Mutations in a minibinder against a Nudix hydrolase domain-containing protein

The starting design was an 83-residue, three-helix minibinder set against a Nudix hydrolase domain-containing protein from the Terrabacteria group. All structures and binding changes described here are computational predictions, not experimental observations.

Target sequence: MPICINQNGDVFDEFLPVSEEEAAQMNLDFPITHALVVARNKDGFLLLHNTWKNHWELPGGILEPGESLRECAIREMAEETNQTSDHVTFRGMMKFRLKDGRIEYGGLFCADIDQERPFVINNEASRIVFWDGQQDIGYIDEIDKELLKYY

Starting design: MPRTREEREAYARELARLARKFLWRFPDIRAGMQDEYERAHELARKLARPEDVTDEELEEAIRELERIVAKVLREMYAYKAAQ

The predicted pose of the binder on its target:
């Protein structure tokens, strides 16, 4: 049974709580395509406001050739939010069934942000927030909101 | 100044990255651009081994990726305007 479905029709189907070493050696039935990061500071969870979709989502993105999931997670967080962390921990693999019929896996990481850096304009995000879980900030992608539980 | 082969390679890889990332992020747009999505992945893999790519192949890849990126950006701007 799926874990959740977002408004767009994408399905978060399964979470595999494997170690990072196990994930690196897995022979999965569908491609591993991306990494996502659940990051926090003392004020809350790091989210970015997507310029193009006009909603809040997690930092992350697609793997480059030769890039590990960890490298991807760290790079995408820095590119999209200008945030870095010395404490990045792998949580496991996510399986998605996408609206267009594709099935793919992603790696989920958690991060602790000790020192907030200022937001920098980029191609994807218009702003960031550290969300306390209570303030109404507008629409958050339902899958990404569910993933906050995996911190 | 004419761009070096290395600079053209880096440009091509960046185009492939943008095409793949944007299409990955927008399933509705990707549904109408599935061939382009697959092609962008294929080109990204080829460009990761640039020693196996001729100058002619590199420039053809750049033209193809520029067309793909331009199309996906038009769809993304249309998506944003409909918000």
């Amino acid at each position: 049974m799926p874990i959740c479905i977002n408004q767009n029709g994408d399905v978060f189907d399964e979470f595999l709580p494997v170690s990072e070493e196990e994930a690196a050696q897995m022979n999965l039935d569908f491609p591993i395509t991306h990494a996502l990061v659940v990051a926090r500071n003392k004020d809350g969870f790091l989210l970015l406001h997507n310029t193009w979709k006009n909603h809040w989502e997690l930092p992350g993105g697609i793997l480059e050739p030769g890039e590990s999931l960890r490298e991807c997670a760290i790079r995408e967080m820095a590119e999209e939010t200008n945030q870095t962390s010395d404490h990045v921990t792998f949580r496991g693999m996510m399986k998605f069934r996408l609206k267009d019929g594709r099935i793919e896996y992603g790696g989920l990481f958690c991060a602790d942000i000790d020192q907030e850096r200022p937001f920098v304009i980029n191609n994807e995000a218009s702003r960031i927030v550290f969300w306390d879980g209570q303030q109404d900030i507008g629409y958050i992608d339902e899958i990404d909101k569910e993933l906050l539980k995996y911190y | 100044m004419p761009r070096t082969r290395e600079e053209r390679e880096a440009y091509a890889r960046e185009l492939a990255r943008l095409a793949r990332k944007f299409l990955w992020r927008f399933p509705d747009i990707r549904a109408g651009m599935q061939d382009e999505y697959e092609r962008a992945h294929e080109l990204a893999r080829k460009l990761a081994r640039p020693e196996d790519v001729t100058d002619e192949e590199l420039e053809e890849a750049i033209r193809e990726l520029e067309r793909i990126v331009a199309k996906v950006l038009r769809e993304m701007y249309a998506y944003k305007a409909a918000q």

The binder's first helix presented Arg17, Arg20, Lys21 and Arg25 to a target surface rich in glutamates, while its Trp24 lay against target His34, Gly61 and Ile62. The second helix reached target Pro65 and the stretch from Lys99 to Arg102. Binder Phe26, in the loop between these helices, joined Leu73, Met76 and Tyr77 of the third helix around target Trp52. Each candidate was made from, and compared with, the best design so far, termed the reference.

Arg25Glu ranked about level with the starting design. The arginine had formed salt bridges with target Glu57, Glu80 and Glu124, and the glutamate placed a like charge beside them, although the backbone hydrogen bond to target Lys53 survived. Tolerance of this reversal suggested that the salt bridges offered little net benefit. The mutation was not kept.

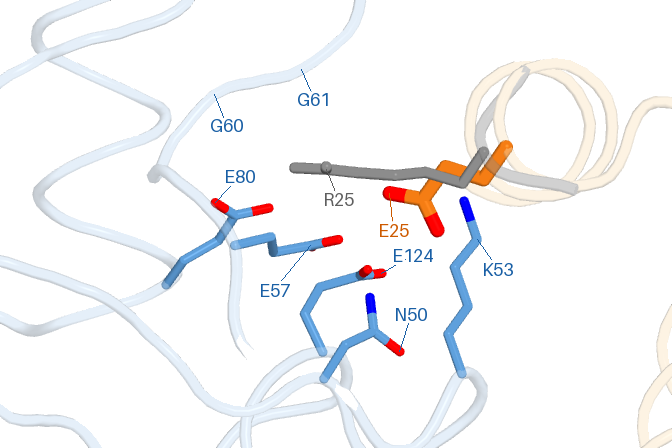
Arg25Glu near target Lys53, Glu57, Glu80 and Glu124, with the old side chain in gray, the new in orange and target residues in blue. Throughout, dashed lines are the polar contacts of just the one model drawn; some don't hold up in repeat predictions, and the text doesn't count them.

Arg30Leu left predicted affinity essentially unchanged and was set aside. In the second helix, leucine maintained the contact with target Arg102 but gave up the salt bridge to Asp100. Removing the positive charge next to Arg102 may have offset that loss.

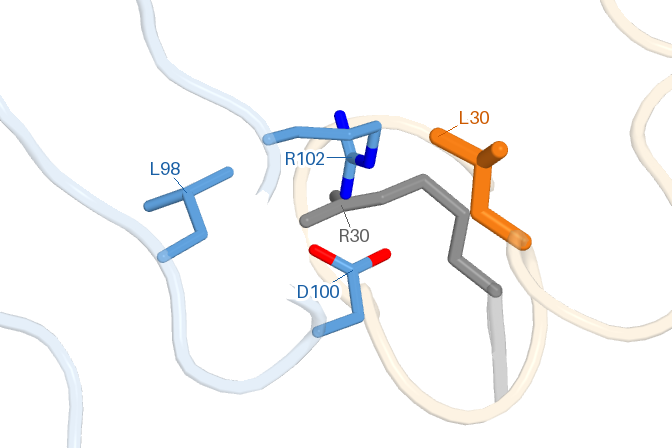
Arg30Leu with target Leu98, Asp100 and Arg102.

With Leu73Phe, the modelled interface neither improved nor deteriorated. Either hydrophobic side chain rested against target Trp52, and added contacts elsewhere, including binder Phe22 with target Asn123, brought no evident advantage. Leucine was retained.

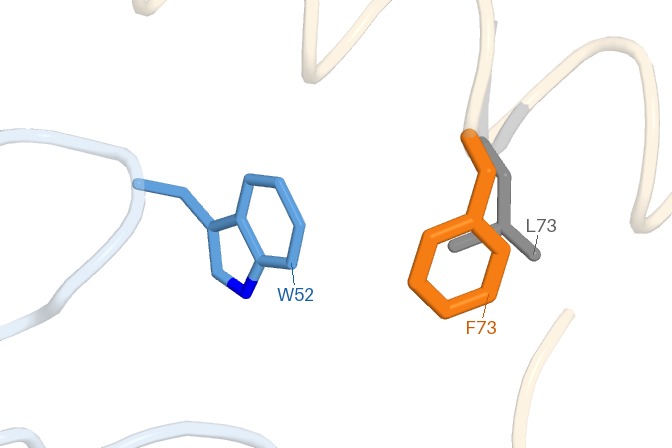
Leu73Phe beside target Trp52.

Trp24Thr/Met76Asn ranked far worse, and the model could not place the candidate reliably on the target. In the reference, binder Trp24 covered target His34, Gly61 and Ile62 and hydrogen-bonded to Glu104, while binder Met76 lay against target Trp52. Smaller, polar residues would plausibly weaken each patch, but their separate effects could not be resolved.

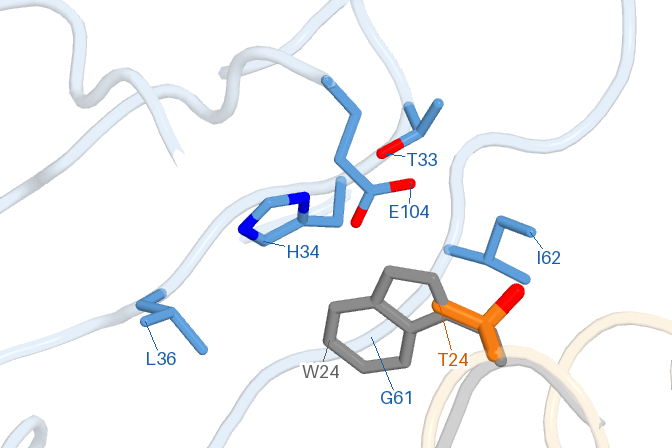
Trp24Thr, laid onto the earlier design's pose, with target His34, Gly61, Ile62 and Glu104.

Met76Gln alone was expected to reduce affinity sharply. Glutamine still touched target Trp52, but the neighboring binder Tyr77 no longer did, and a new salt bridge from binder Arg17 to target Glu64 did not compensate. An amide is probably a poor substitute for methionine's nonpolar thioether against an indole ring. This mutation could also mean that the change at position 76 was enough to explain the preceding result.

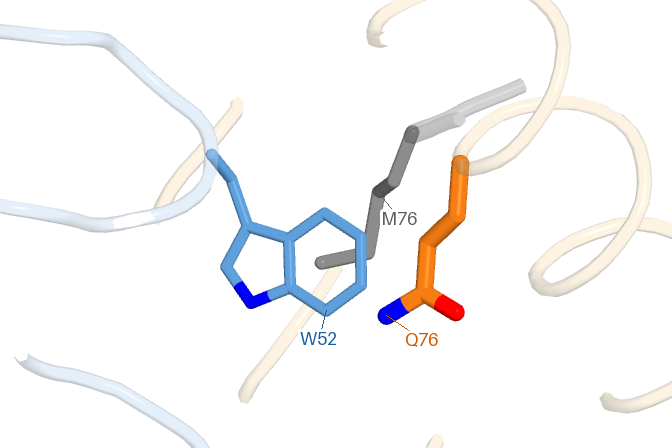
Met76Gln beside target Trp52.

Glu38Arg/Ala44Ser made the binder less likely to bind, by the model. Position 38 had no persistent target contact with either residue. Ala44 had sat against target Pro65, whereas serine only grazed Pro65 and Glu64, and binder Gln34 and Tyr37 lost their contacts with target Arg102. A hydroxyl may suit the proline ring less well than a methyl group, although neither mutation was tested alone.

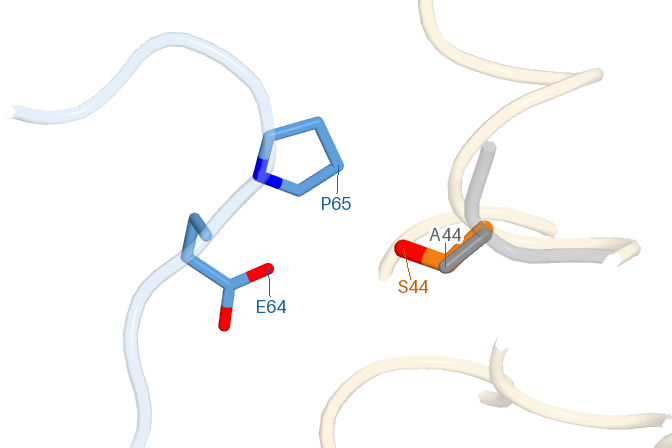
Ala44Ser with target Glu64 and Pro65.

Phe22Trp was expected to enhance affinity and became the reference. On the first helix, phenylalanine had only brushed target Glu124, whereas tryptophan formed a hydrogen bond with it. The indole NH supplies a donor that a phenyl ring lacks, a likely reason for the gain, which came despite loss of the hydrogen bond between binder Gln34 and target Arg102.

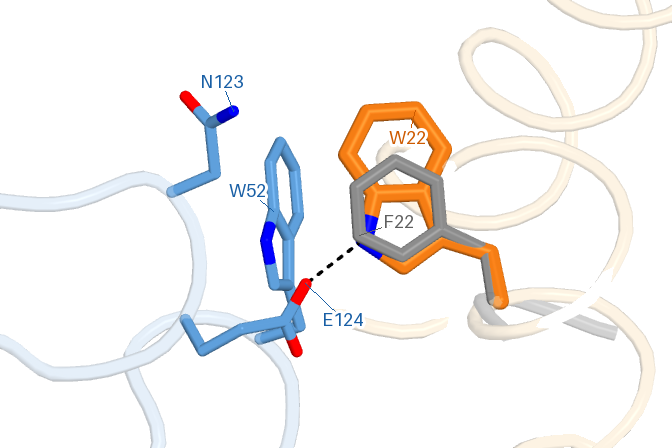
Phe22Trp with target Trp52, Asn123 and Glu124.

Lys21Val/Gln34Thr ranked far below the new reference, with no dependable binding arrangement predicted. Lys21 had formed salt bridges with target Glu76 and Glu80 and lain against Glu124, while Gln34 had only marginal contact with target Arg102. Losing the lysine seemed the likelier cause, but both replacements are beta-branched and may also have destabilized their helices.

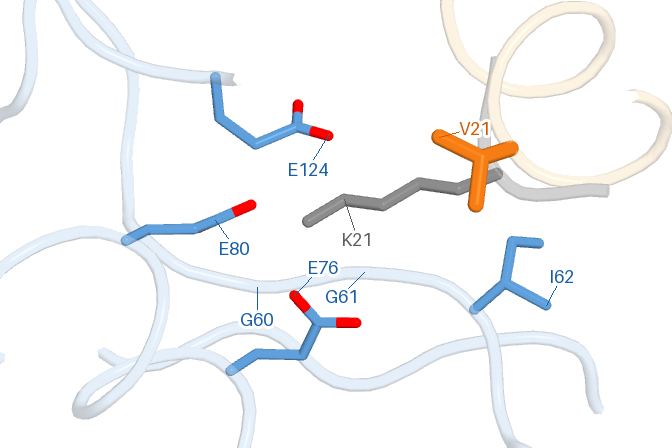
Lys21Val with target Ile62, Glu76, Glu80 and Glu124.

The modelled interface improved with Leu18Gln/Arg25Gln, and both mutations were carried forward. Leu18 had scarcely reached target Asn123, whereas Gln18 lay against it and hydrogen-bonded to Asn123 and Glu124. Gln25 exchanged the arginine's salt bridges to target Glu57 and Glu80 for hydrogen bonds to Asn50 and Glu124, keeping the backbone bond to Lys53. Binder Trp22 also gained contact with target Trp52. Neutral amides, which both donate and accept hydrogen bonds, appeared to suit this polar patch, although the gain belonged to the pair.

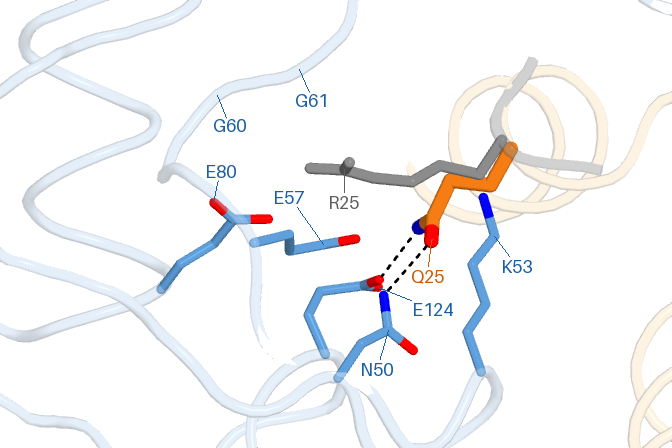
Arg25Gln with target Asn50, Lys53, Glu57, Glu80 and Glu124.

Pro27Gly ranked much the same as the reference and was not adopted. The proline at the start of the second helix had rested against target Asp100, which glycine hardly touched, so this contact apparently mattered little.

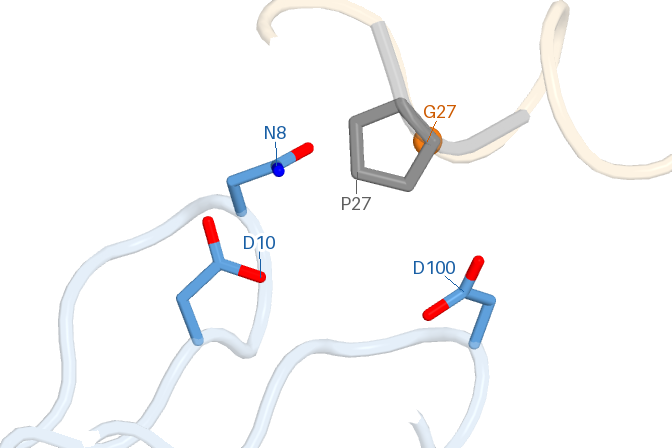
Pro27Gly with target Asn8, Asp10 and Asp100.

Lys21Glu was expected to reduce affinity. The salt bridges to target Glu76 and Glu80 gave way to a negative charge close to those residues and to Glu124. The new glutamate touched target Ile62 and hydrogen-bonded to its backbone, but binder Trp22 lost contact with target Trp52. Unlike position 25, this site seemed to need its positive charge.

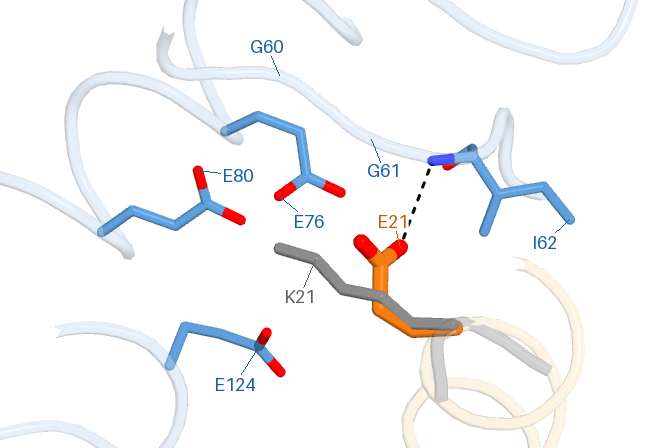
Lys21Glu with target Ile62, Glu76, Glu80 and Glu124.

Arg17Lys made binding more likely, by the model, and was taken into the reference. Like arginine, lysine lay against target Glu64, formed a salt bridge with Glu79 and remained near the like charge of Arg75. These unchanged contacts did not explain the improvement.

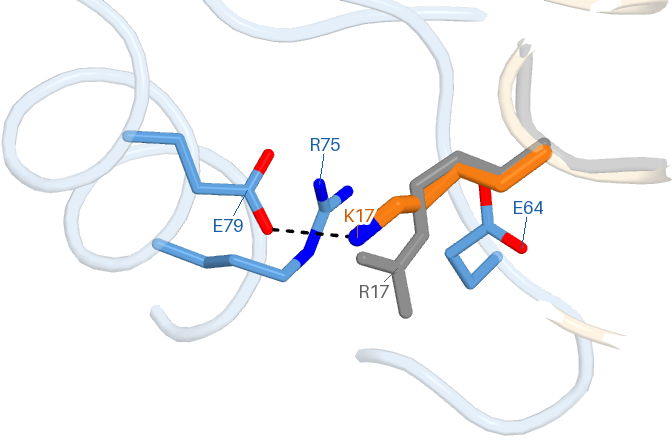
Arg17Lys with target Glu64, Arg75 and Glu79.

With Lys21Asn, the modelled interface deteriorated. The short, neutral side chain made no salt bridges and only skimmed target Ile62 and Glu124, while binder Gln18 and Trp22 each lost some of their contacts. Since asparagine introduced no repulsion, the result suggested that lysine's charge and reach were themselves valuable.

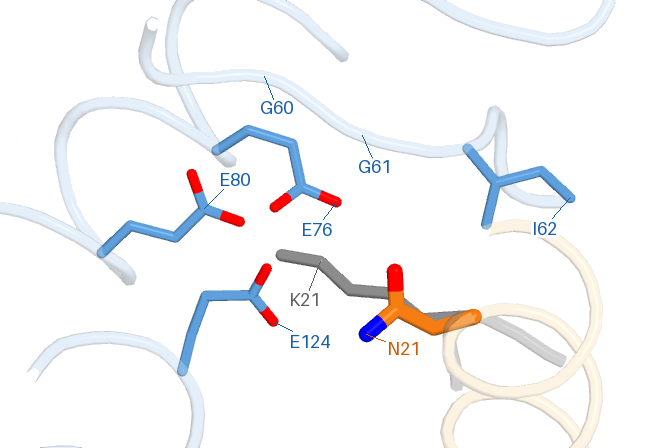
Lys21Asn with target Ile62, Glu76, Glu80 and Glu124.

Gln34His had no clear effect on predicted affinity. Glutamine, which in this reference again hydrogen-bonded to target Arg102, was replaced by a histidine that did the same. Either acceptor appeared adequate, and glutamine stayed.

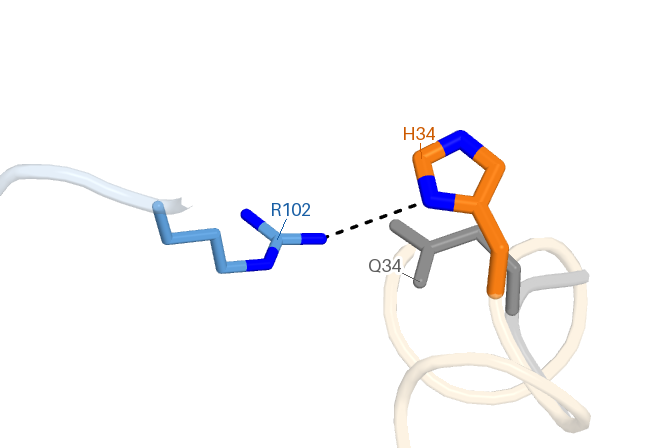
Gln34His beside target Arg102.

Gln18Glu ranked worse. The glutamine's hydrogen bonds to target Asn123 and Glu124 disappeared, and glutamate found no stable partner. Binder Trp22 also lost its bond to target Glu124, although binder Lys21 gained a salt bridge there. Because the two side chains are similar in size, the likely cause was the exchange of a donor for a negative charge near Glu124.

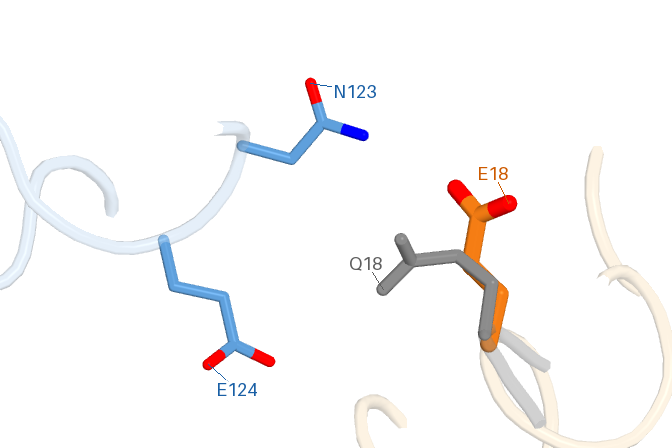
Gln18Glu with target Asn123 and Glu124.

Gln25Asn was about as likely to bind as the reference, by the model, and was not kept. The shorter amide lost the hydrogen bonds to target Asn50 and Glu124 but preserved the backbone bond to Lys53. Together with Arg25Glu, this suggested that no particular side-chain contact at position 25 was essential.

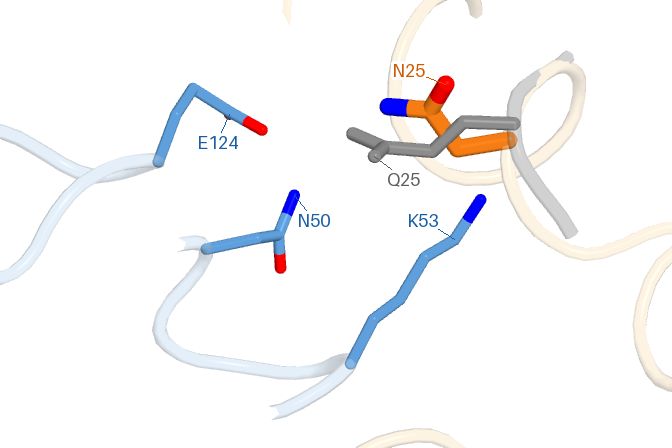
Gln25Asn with target Asn50, Lys53 and Glu124.

The best design overall carried Arg17Lys/Leu18Gln/Phe22Trp/Arg25Gln, all in the first helix. It ranked far better than the starting design, and its interface was predicted with confidence.

Final design: MPRTREEREAYARELAKQARKWLWQFPDIRAGMQDEYERAHELARKLARPEDVTDEELEEAIRELERIVAKVLREMYAYKAAQ

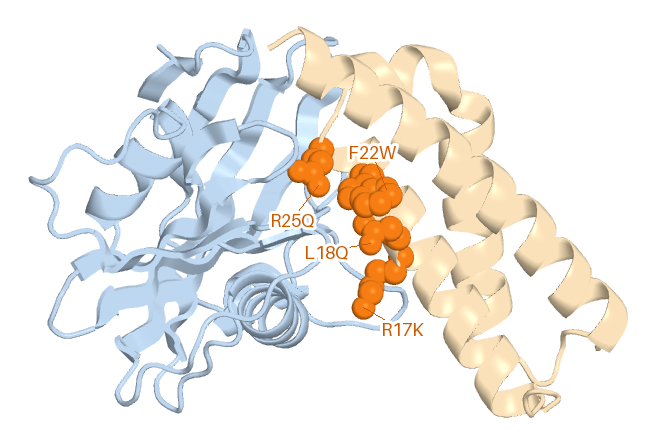
The whole final complex, with the target in pale blue, the binder in pale orange and side chains that differ from the start as orange spheres.

For this target, the predictions favored a long, positive side chain at binder position 21, facing target Glu76 and Glu80, and lysine over arginine at position 17, facing Glu79. They also favored uncharged hydrogen-bond donors toward target Asn123 and Glu124, supplied by binder Gln18 and Trp22. Around target Trp52 they favored nonpolar packing, especially from binder Met76, with either leucine or phenylalanine at position 73. Binder Trp24 against target His34, Gly61 and Ile62, and Ala44 against Pro65, appeared worth preserving, although each was changed only in a pair. Binder positions 25, 27, 30 and 34 tolerated the single substitutions tried. The changes to avoid, by the model, were an acidic or short neutral residue at position 21, an acid at position 18 and a polar amide at position 76.